# Fitting a helical minibinder to a DUF3137 domain

A binder for this site has to fit helices against β-strands and loops where aromatic and aliphatic side chains lie among charged and polar ones. The chemical problem is to cover the greasy parts without burying a polar group that has no partner.

The target is a DUF3137 domain-containing protein from Chitinophagaceae: MFLFRKNGRKTFTDMEWGIMIDRARHYFISDPQLQMGSFYFSPGQSVGIFLDSKLLINARHNKSYDYFYELRNLNNGAHVGELGILKSVSLSLRASIDIIHQEPYKWKLKSFYSSSLFKRRRIDFAGLLMNGHEEASLSWEFKEKLYFTDMVSELPREGEISMTNPGNHWLLFVLMFMMEMEFHWRDETD

The starting binder has three helices and 63 residues: SEKERKMKEVKAEIKKLAKELKAKGGVDSNLISKIFLLYFALWALDEDDFENAQIFVDAAKAL

Backbone model:
Amino acid sequence: MFLFRKNGRKTFTDMEWGIMIDRARHYFISDPQLQMGSFYFSPGQSVGIFLDSKLLINARHNKSYDYFYELRNLNNGAHVGELGILKSVSLSLRASIDIIHQEPYKWKLKSFYSSSLFKRRRIDFAGLLMNGHEEASLSWEFKEKLYFTDMVSELPREGEISMTNPGNHWLLFVLMFMMEMEFHWRDETD
Amino acid sequence: SEKERKMKEVKAEIKKLAKELKAKGGVDSNLISKIFLLYFALWALDEDDFENAQIFVDAAKAL
């Protein structure tokens, strides 16, 4: 099981020419052996680094999707897949992830709520499903205040990732990217 | 400091590439990717993560 934690420092947003870097975020990733990695997110480009695994996620244009990304192995610059996202009338995105030499994955998000007297906890579970089977999952928790005027949607600060194959590090980065896209899409419509 | 010198070099390269991108009408996806990587390098440098900063600089050169 991998853990991720948002870097608490403010994003570096000094841009002179209009790249959307001002929404950039950084996460630390760790495994059970305390080996460390990073995920850097921005809507235009993201990079995941864990051990020797380095994945670049670049925005590309494709008329068939609302958001489309090329996946590249940063070690050798090779194209390794594609990620297509469609907005939905539901509260979650529809996404297909095609990675070379693997069957396609589908993104699925499910939210669970629990309440106590003065606060509500929300836990989101997300999965990458291959042929209907969950090959990787991500969970994160929100604290929501029960008082209406104080309710604020916040980005997850920490969470957990589980994978059937822990060596498939690219799925770490795809999961975290899709988590961020769920929040980015909602911010864009506000 | 070495950190400050490196940040200056990365900022100068960003400015150079931004001028090239503007000259191409702002639509060169390869230049956009290089500039994003260099901004991530600045972020890593600001946090004293010289290893990741070098990964980003090298990746930007290789694109």

Every structure and effect on binding here is a computed estimate, not a measurement. Mutations are always in the binder, and each trial builds on the best design so far, called the reference.

## Helix 3 and the flanking loops

Trial 1 is Asn52→Phe + Ile55→Val. Asn52 hydrogen-bonds to target Ser38, and Ile55 rests on target Ile49 and Lys54. Compared with the reference, the pair produces much looser predicted binding. Val55 keeps its partners, while Phe52 lies against target Ser38, Tyr40 and Ile49. The new ring may not repay the lost hydrogen bond and the smaller side chain at 55.

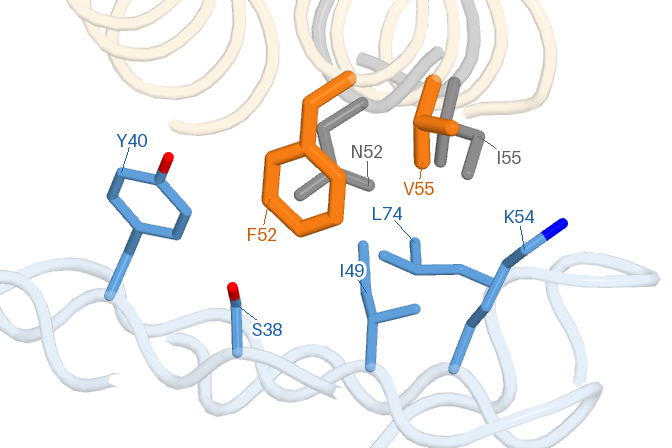
Asn52→Phe + Ile55→Val near target Ser38, Tyr40, Ile49 and Lys54, with old side chains gray, new ones orange and target residues blue. Only one of the repeated predictions is pictured each time, with dashes for its possible hydrogen bonds; a bond that most other predictions lack is treated as absent in the text.

Trial 2 makes Leu21→Glu + Phe36→Leu + Leu42→Phe. The old residues touch, respectively, the target's Trp17, its Ile21, Gly44 and Gln45, and its Phe12. Predicted binding is probably indistinguishable from the reference. Leu36 keeps the same neighbors, suggesting that a ring is optional there. Glu21 leaves target Trp17, but Phe42 reaches it, perhaps compensating.

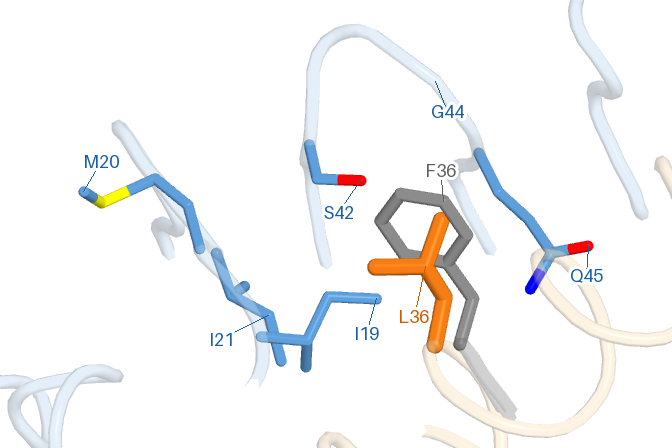
Phe36→Leu beside target Ile21, Gly44 and Gln45.

Trial 3, Leu21→Asn + Phe56→Leu, again replaces the leucine on target Trp17, along with a ring lying on target Tyr40, Val47 and Ile49. It seems binding-neutral in the model. Asn21 finds no lasting partner, but Leu56 still meets Tyr40 and Ile49, which may suffice here. The starting design remains the reference.

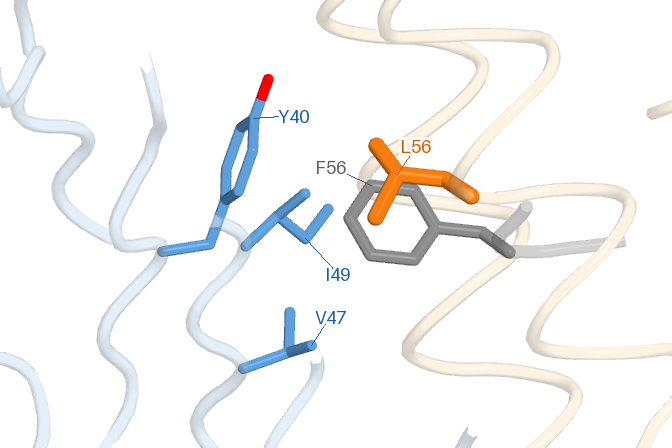
Phe56→Leu among target Tyr40, Val47 and Ile49.

Trial 4 is Ala18→Leu + Ile32→Lys. Ala18 grazes target Trp17, and Ile32 sits against it. Once these are made, the predicted interaction is strengthened, and this becomes the reference. Neither new side chain holds a steady target contact, so any benefit looks indirect: binder Lys22 forms a salt bridge with target Asp14, Asn30 hydrogen-bonds to target Arg72, and Leu31 covers Trp17.

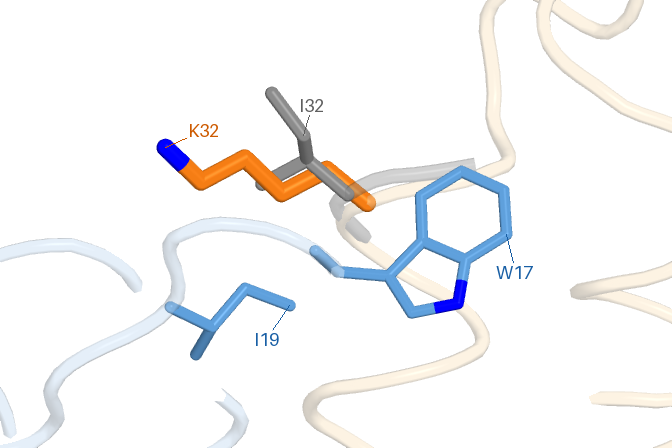
Ile32→Lys near target Trp17 and Ile19.

## Helix 2 across the strands

Trial 5 combines Ala44→Val + Glu47→Tyr + Ala59→Phe. Ala44 skims target Tyr40, Glu47 hydrogen-bonds to target Asn7 and His26, and Ala59 touches target Leu74. With all three present, the binder's hold is predicted to loosen sharply. Val44 and Phe59 add packing, but Tyr47 loses the hydrogen bonds, and binder Asn30 and Asn52 lose theirs too. The extra bulk may disturb the polar fit.

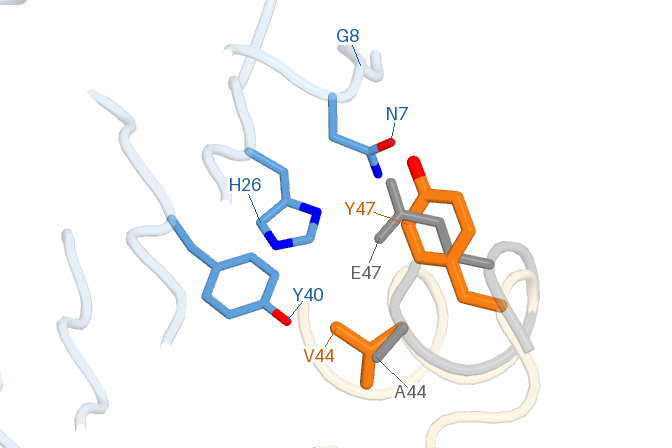
Glu47→Tyr + Ala44→Val near target Asn7, His26 and Tyr40.

Trial 6 is Tyr39→Lys + Phe40→Gly. Tyr39 touches target Phe12 and hydrogen-bonds to Asp14, while Phe40 covers target Phe12, Tyr40 and Val47. This pair is expected to make binding far weaker. The model cannot place the binder reliably. Glycine plausibly both empties a hydrophobic contact and destabilizes the helix.

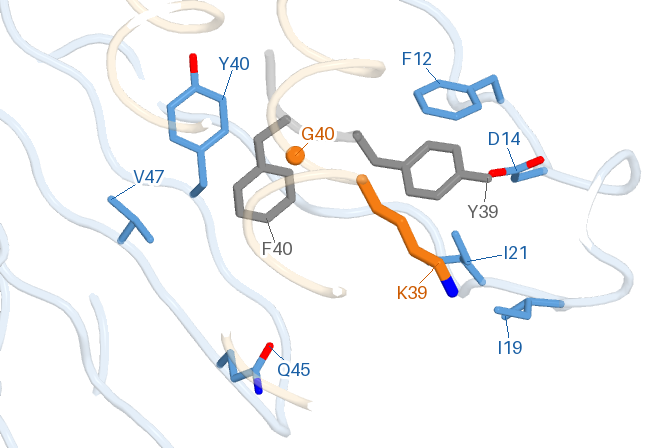
Tyr39→Lys + Phe40→Gly near target Phe12, Asp14, Tyr40 and Val47.

Trial 7 makes Lys32→Arg + Phe36→Trp + Phe56→Arg. Lys32 has no regular partner, Phe36 lies on target Ile21, Gly44 and Gln45, and Phe56 on target Tyr40, Val47 and Ile49. The result is much looser predicted binding, with no dependable placement. A charge on the hydrophobic patch under 56 is one suspect, and crowding at 36 is another.

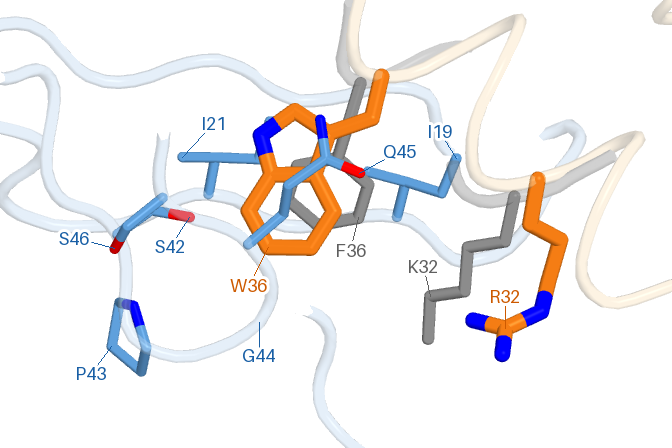
Phe36→Trp + Lys32→Arg, overlaid on the reference pose near target Ile21, Gly44 and Gln45.

Trial 8 is Phe36→Thr + Tyr39→Ala + Leu63→Gln. It replaces the rings on the target's Ile21 and Gln45 and on its Phe12 and Asp14, plus a terminal leucine that brushes target Arg72. Modelled binding is probably tighter, and all three are carried forward. Thr36 still meets Ile21 and Gln45, Ala39 keeps Phe12, and Gln63 hydrogen-bonds to Arg72. Smaller side chains may let helix 1 settle in: binder Ile14 reaches target Met20, Leu18 touches Asp14, and Lys15 takes over the Asp14 salt bridge from Lys22.

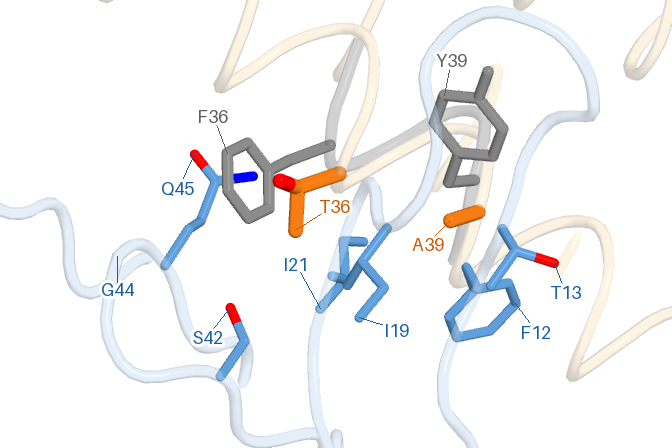
Phe36→Thr + Tyr39→Ala near target Phe12, Ile21 and Gln45.

## Around target Gln45 and Val47

Trial 9, Leu37→Ala + Ile55→Val, trims side chains resting on target Gln45 and on target Ile49 and Lys54, respectively. It seems to hurt predicted binding badly. Ala37 hardly reaches Gln45, Val55 keeps its partners, and binder Phe40 slips off target Val47. That slip also occurs in trial 1, hinting that Ile55 supports the neighboring packing, though it is never changed alone.

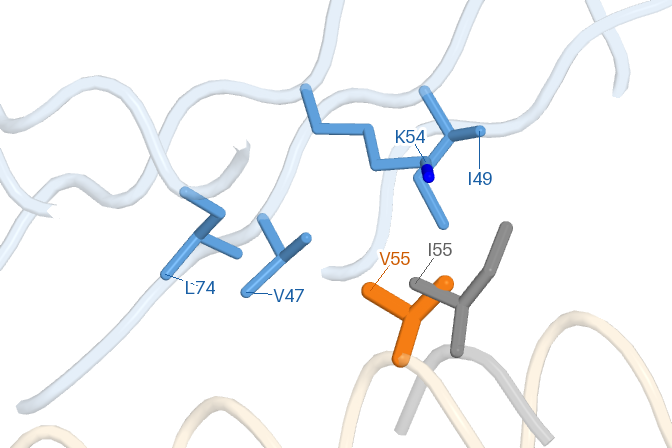
Ile55→Val near target Val47, Ile49 and Lys54.

Trial 10 is Leu37→Lys + Phe56→Leu, changing residues that touch target Gln45 and the target's Tyr40, Val47 and Ile49 patch. The predicted interaction is severely undermined, and no convincing pose emerges. Since Leu56 is tolerated in trial 3, suspicion falls on a charge at 37, although the reference has changed since then.

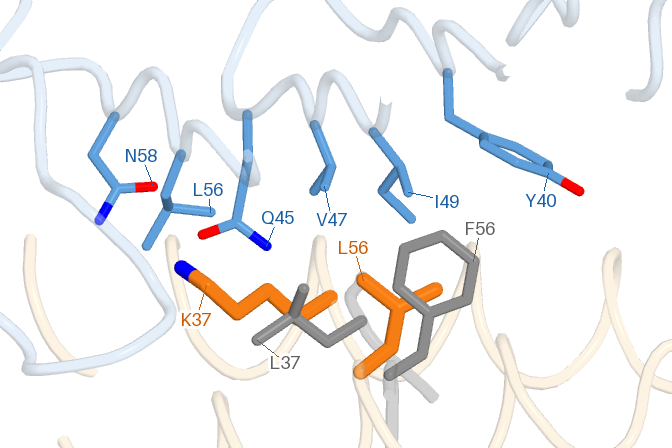
Phe56→Leu + Leu37→Lys, overlaid on the reference pose near target Tyr40, Gln45, Val47 and Ile49.

## The Trp17 loop and the start of helix 2

Trial 11 makes Leu18→Lys + Gln63→Leu. Leu18 now nestles against target Asp14, Trp17 and Met20, and Gln63 bonds to target Arg72. With these mutations, the hold is expected to loosen. Lys18 only skims the loop, the Arg72 bond disappears, and so does binder Lys15's salt bridge. Leucine probably suits the nonpolar Trp17 and Met20 better than lysine does.

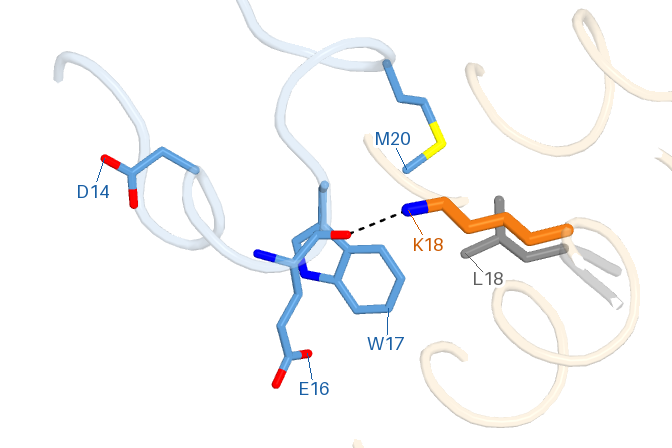
Leu18→Lys beside target Asp14, Glu16, Trp17 and Met20.

Trial 12 is Lys16→Arg + Ser33→Thr. Lys16 has no stable target contact, while Ser33 hydrogen-bonds to target Gln45. The pair should make binding tighter, according to the model, and becomes the reference. Arg16 also lacks a steady partner. Thr33 leans on Gln45 and bonds to target Asn58, while binder Thr36 bonds to Gln45 and Ser29 to target Arg60. This wider polar network is the likeliest explanation.

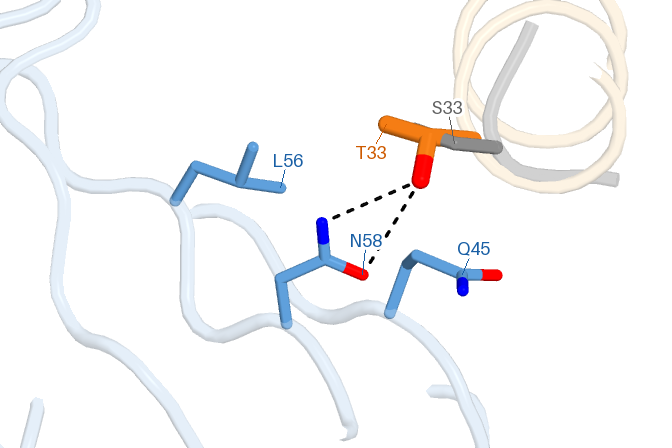
Ser33→Thr near target Gln45, Leu56 and Asn58.

Trial 13, Leu18→Lys + Thr33→Gln, alters the contacts with the target's Trp17 loop and with its Gln45 and Asn58. It produces looser predicted binding. Gln33 reaches target Arg60 and the Ala59 backbone, but the binder shifts, and its Ser29 and Lys15 lose their polar links. Lys18 again makes only glancing contact, so the new hydrogen bonds apparently cannot cover the losses.

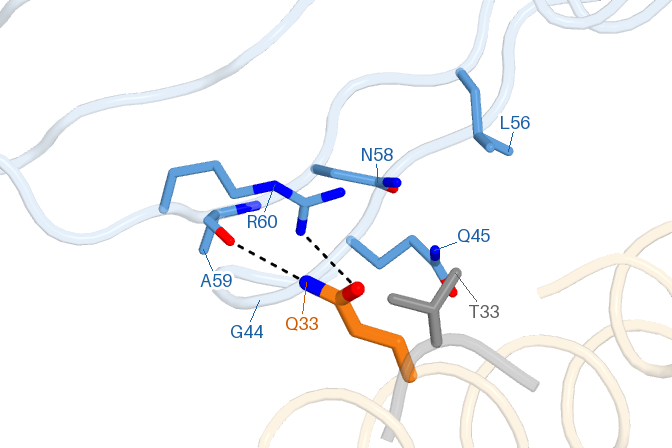
Thr33→Gln near target Gln45, Asn58, Ala59 and Arg60.

## The hydrophobic center and its rim

Trial 14 is Leu37→Ala + Phe56→Val. Leu37 now just brushes target Val47, while Phe56 covers target Tyr40, Val47 and Ile49. Modelled binding is probably far looser than the reference. Val56 scarcely reaches the patch, and although the Ala37 backbone bonds to target Gln45, the network from trial 12 comes apart. Valine may be too short where leucine could still reach.

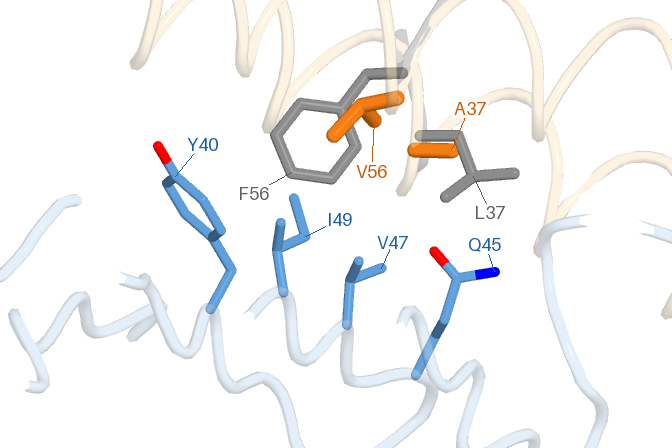
Phe56→Val + Leu37→Ala near target Tyr40, Gln45, Val47 and Ile49.

Trial 15 makes Ser29→Val + Ile35→Lys. Ser29 bonds to target Arg60, and Ile35 lightly touches target Met20. This seems to hurt predicted binding. Val29 cannot replace the hydroxyl's bond. Lys35 finds the backbone of target Trp17, but binder Ile14 loses Met20, and Lys15 and Leu18 lose target Asp14. Either disruption could be responsible.

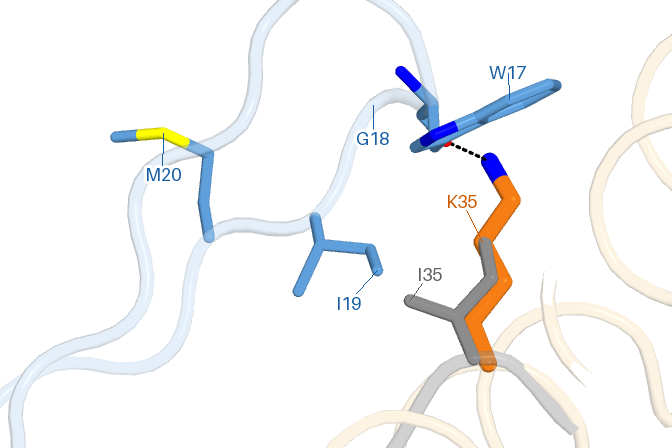
Ile35→Lys beside target Trp17, Ile19 and Met20.

Trial 16 is Thr33→Gln + Phe40→His + Glu47→Ala. The old residues engage, respectively, the target's Gln45 and Asn58, its Tyr40 and Val47, and its Asn7. Once they are replaced, the predicted interaction is greatly undermined. His40 bonds to the Gln45 backbone but leaves Val47, the bonds to Asn58 and Asn7 vanish, and the binder moves. A polar ring probably suits this greasy spot poorly, though the other losses may matter as much.

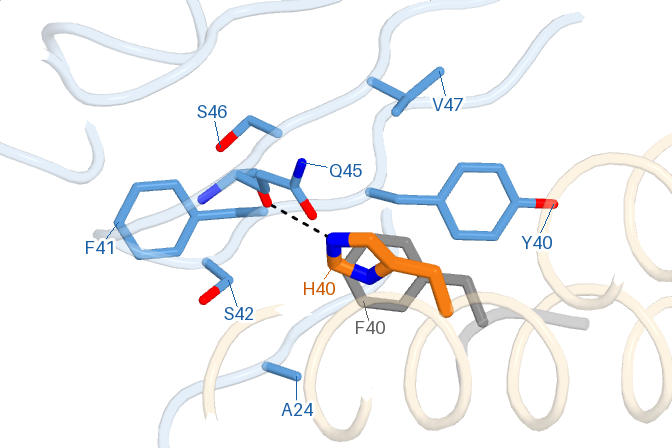
Phe40→His among target Tyr40, Phe41, Ser42, Gln45 and Val47.

Trial 17 combines Leu21→Ala + Lys32→Gln + Ala59→Met. Leu21 rests on target Trp17, Lys32 grazes target Gln45, and Ala59 meets target Leu74. The binder's hold is predicted to loosen. Ala21 and Met59 keep those partners, and Gln32 remains peripheral. Binder Ile55 loses target Ile49, perhaps nudged by the longer Met59, but the contacts offer no clear explanation.

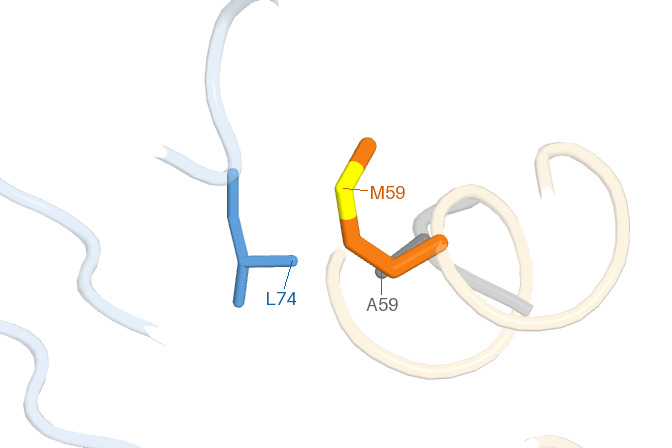
Ala59→Met beside target Leu74.

Trial 18 is Phe40→Lys + Ala44→Lys + Asp46→Asn. Phe40 lies on target Tyr40 and Val47, Ala44 skims Tyr40, and Asp46 forms a salt bridge with target Lys10. These changes are expected to make binding much weaker. No trustworthy pose remains, plausibly because two lysines face a hydrophobic patch while a charge pair is removed.

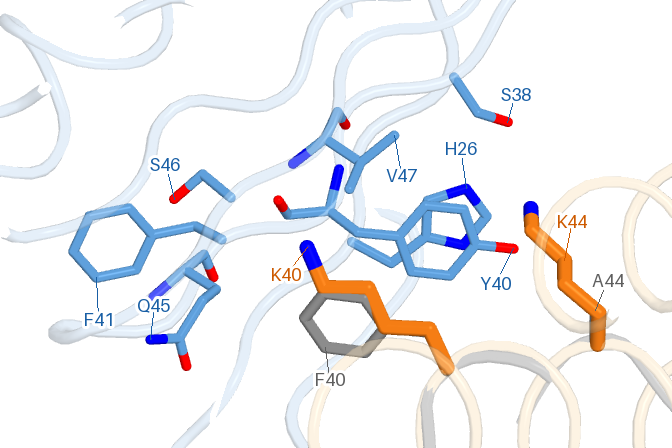
Phe40→Lys + Ala44→Lys, overlaid on the reference pose near target His26, Tyr40 and Val47.

## The whole interface

The best design comes from trial 12 and carries Lys16→Arg + Ala18→Leu + Ile32→Lys + Ser33→Thr + Phe36→Thr + Tyr39→Ala + Leu63→Gln. It is predicted to bind far better than the start, with a confidently modelled interface.

Its sequence is: SEKERKMKEVKAEIKRLLKELKAKGGVDSNLKTKITLLAFALWALDEDDFENAQIFVDAAKAQ

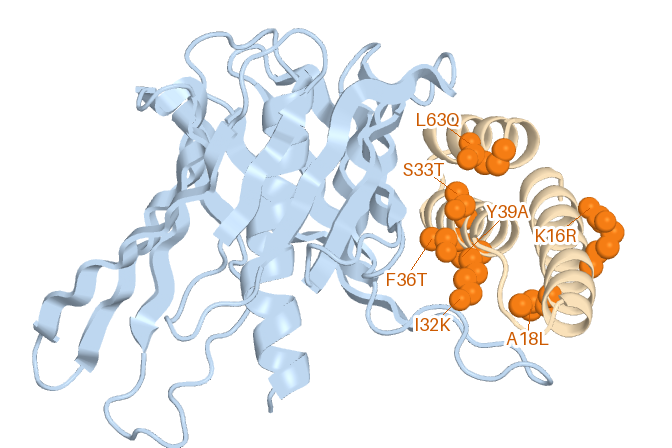
The final complex, with the target pale blue, the binder pale orange and side chains that differ from the start as orange spheres.

The predictions favor a hydrophobic center, with binder Phe40, Ile55 and Phe56 over the target's Tyr40, Val47 and Ile49, and Leu37 alongside. Binder Trp43 lies across target Phe12, His26 and Tyr40, though it is never varied. On helix 1, they favor leucine at 18 against target Trp17 and Met20, with Lys15 paired to target Asp14.

Around that center, they favor compact or polar binder residues: Thr36 and Ala39 by target Ile21 and Phe12, Ser29 and Thr33 bonding to target Arg60 and Asn58, and acidic Asp46 and Glu47 facing target Lys10 and Asn7.

Since every trial combines mutations, the warnings are inferences. The predictions argue against charge at binder positions 18, 37, 40 and 56, shrinking 37, 40 or 55, going as small as valine at 56, enlarging 59, and trading the rim's hydrogen bonds for bulk.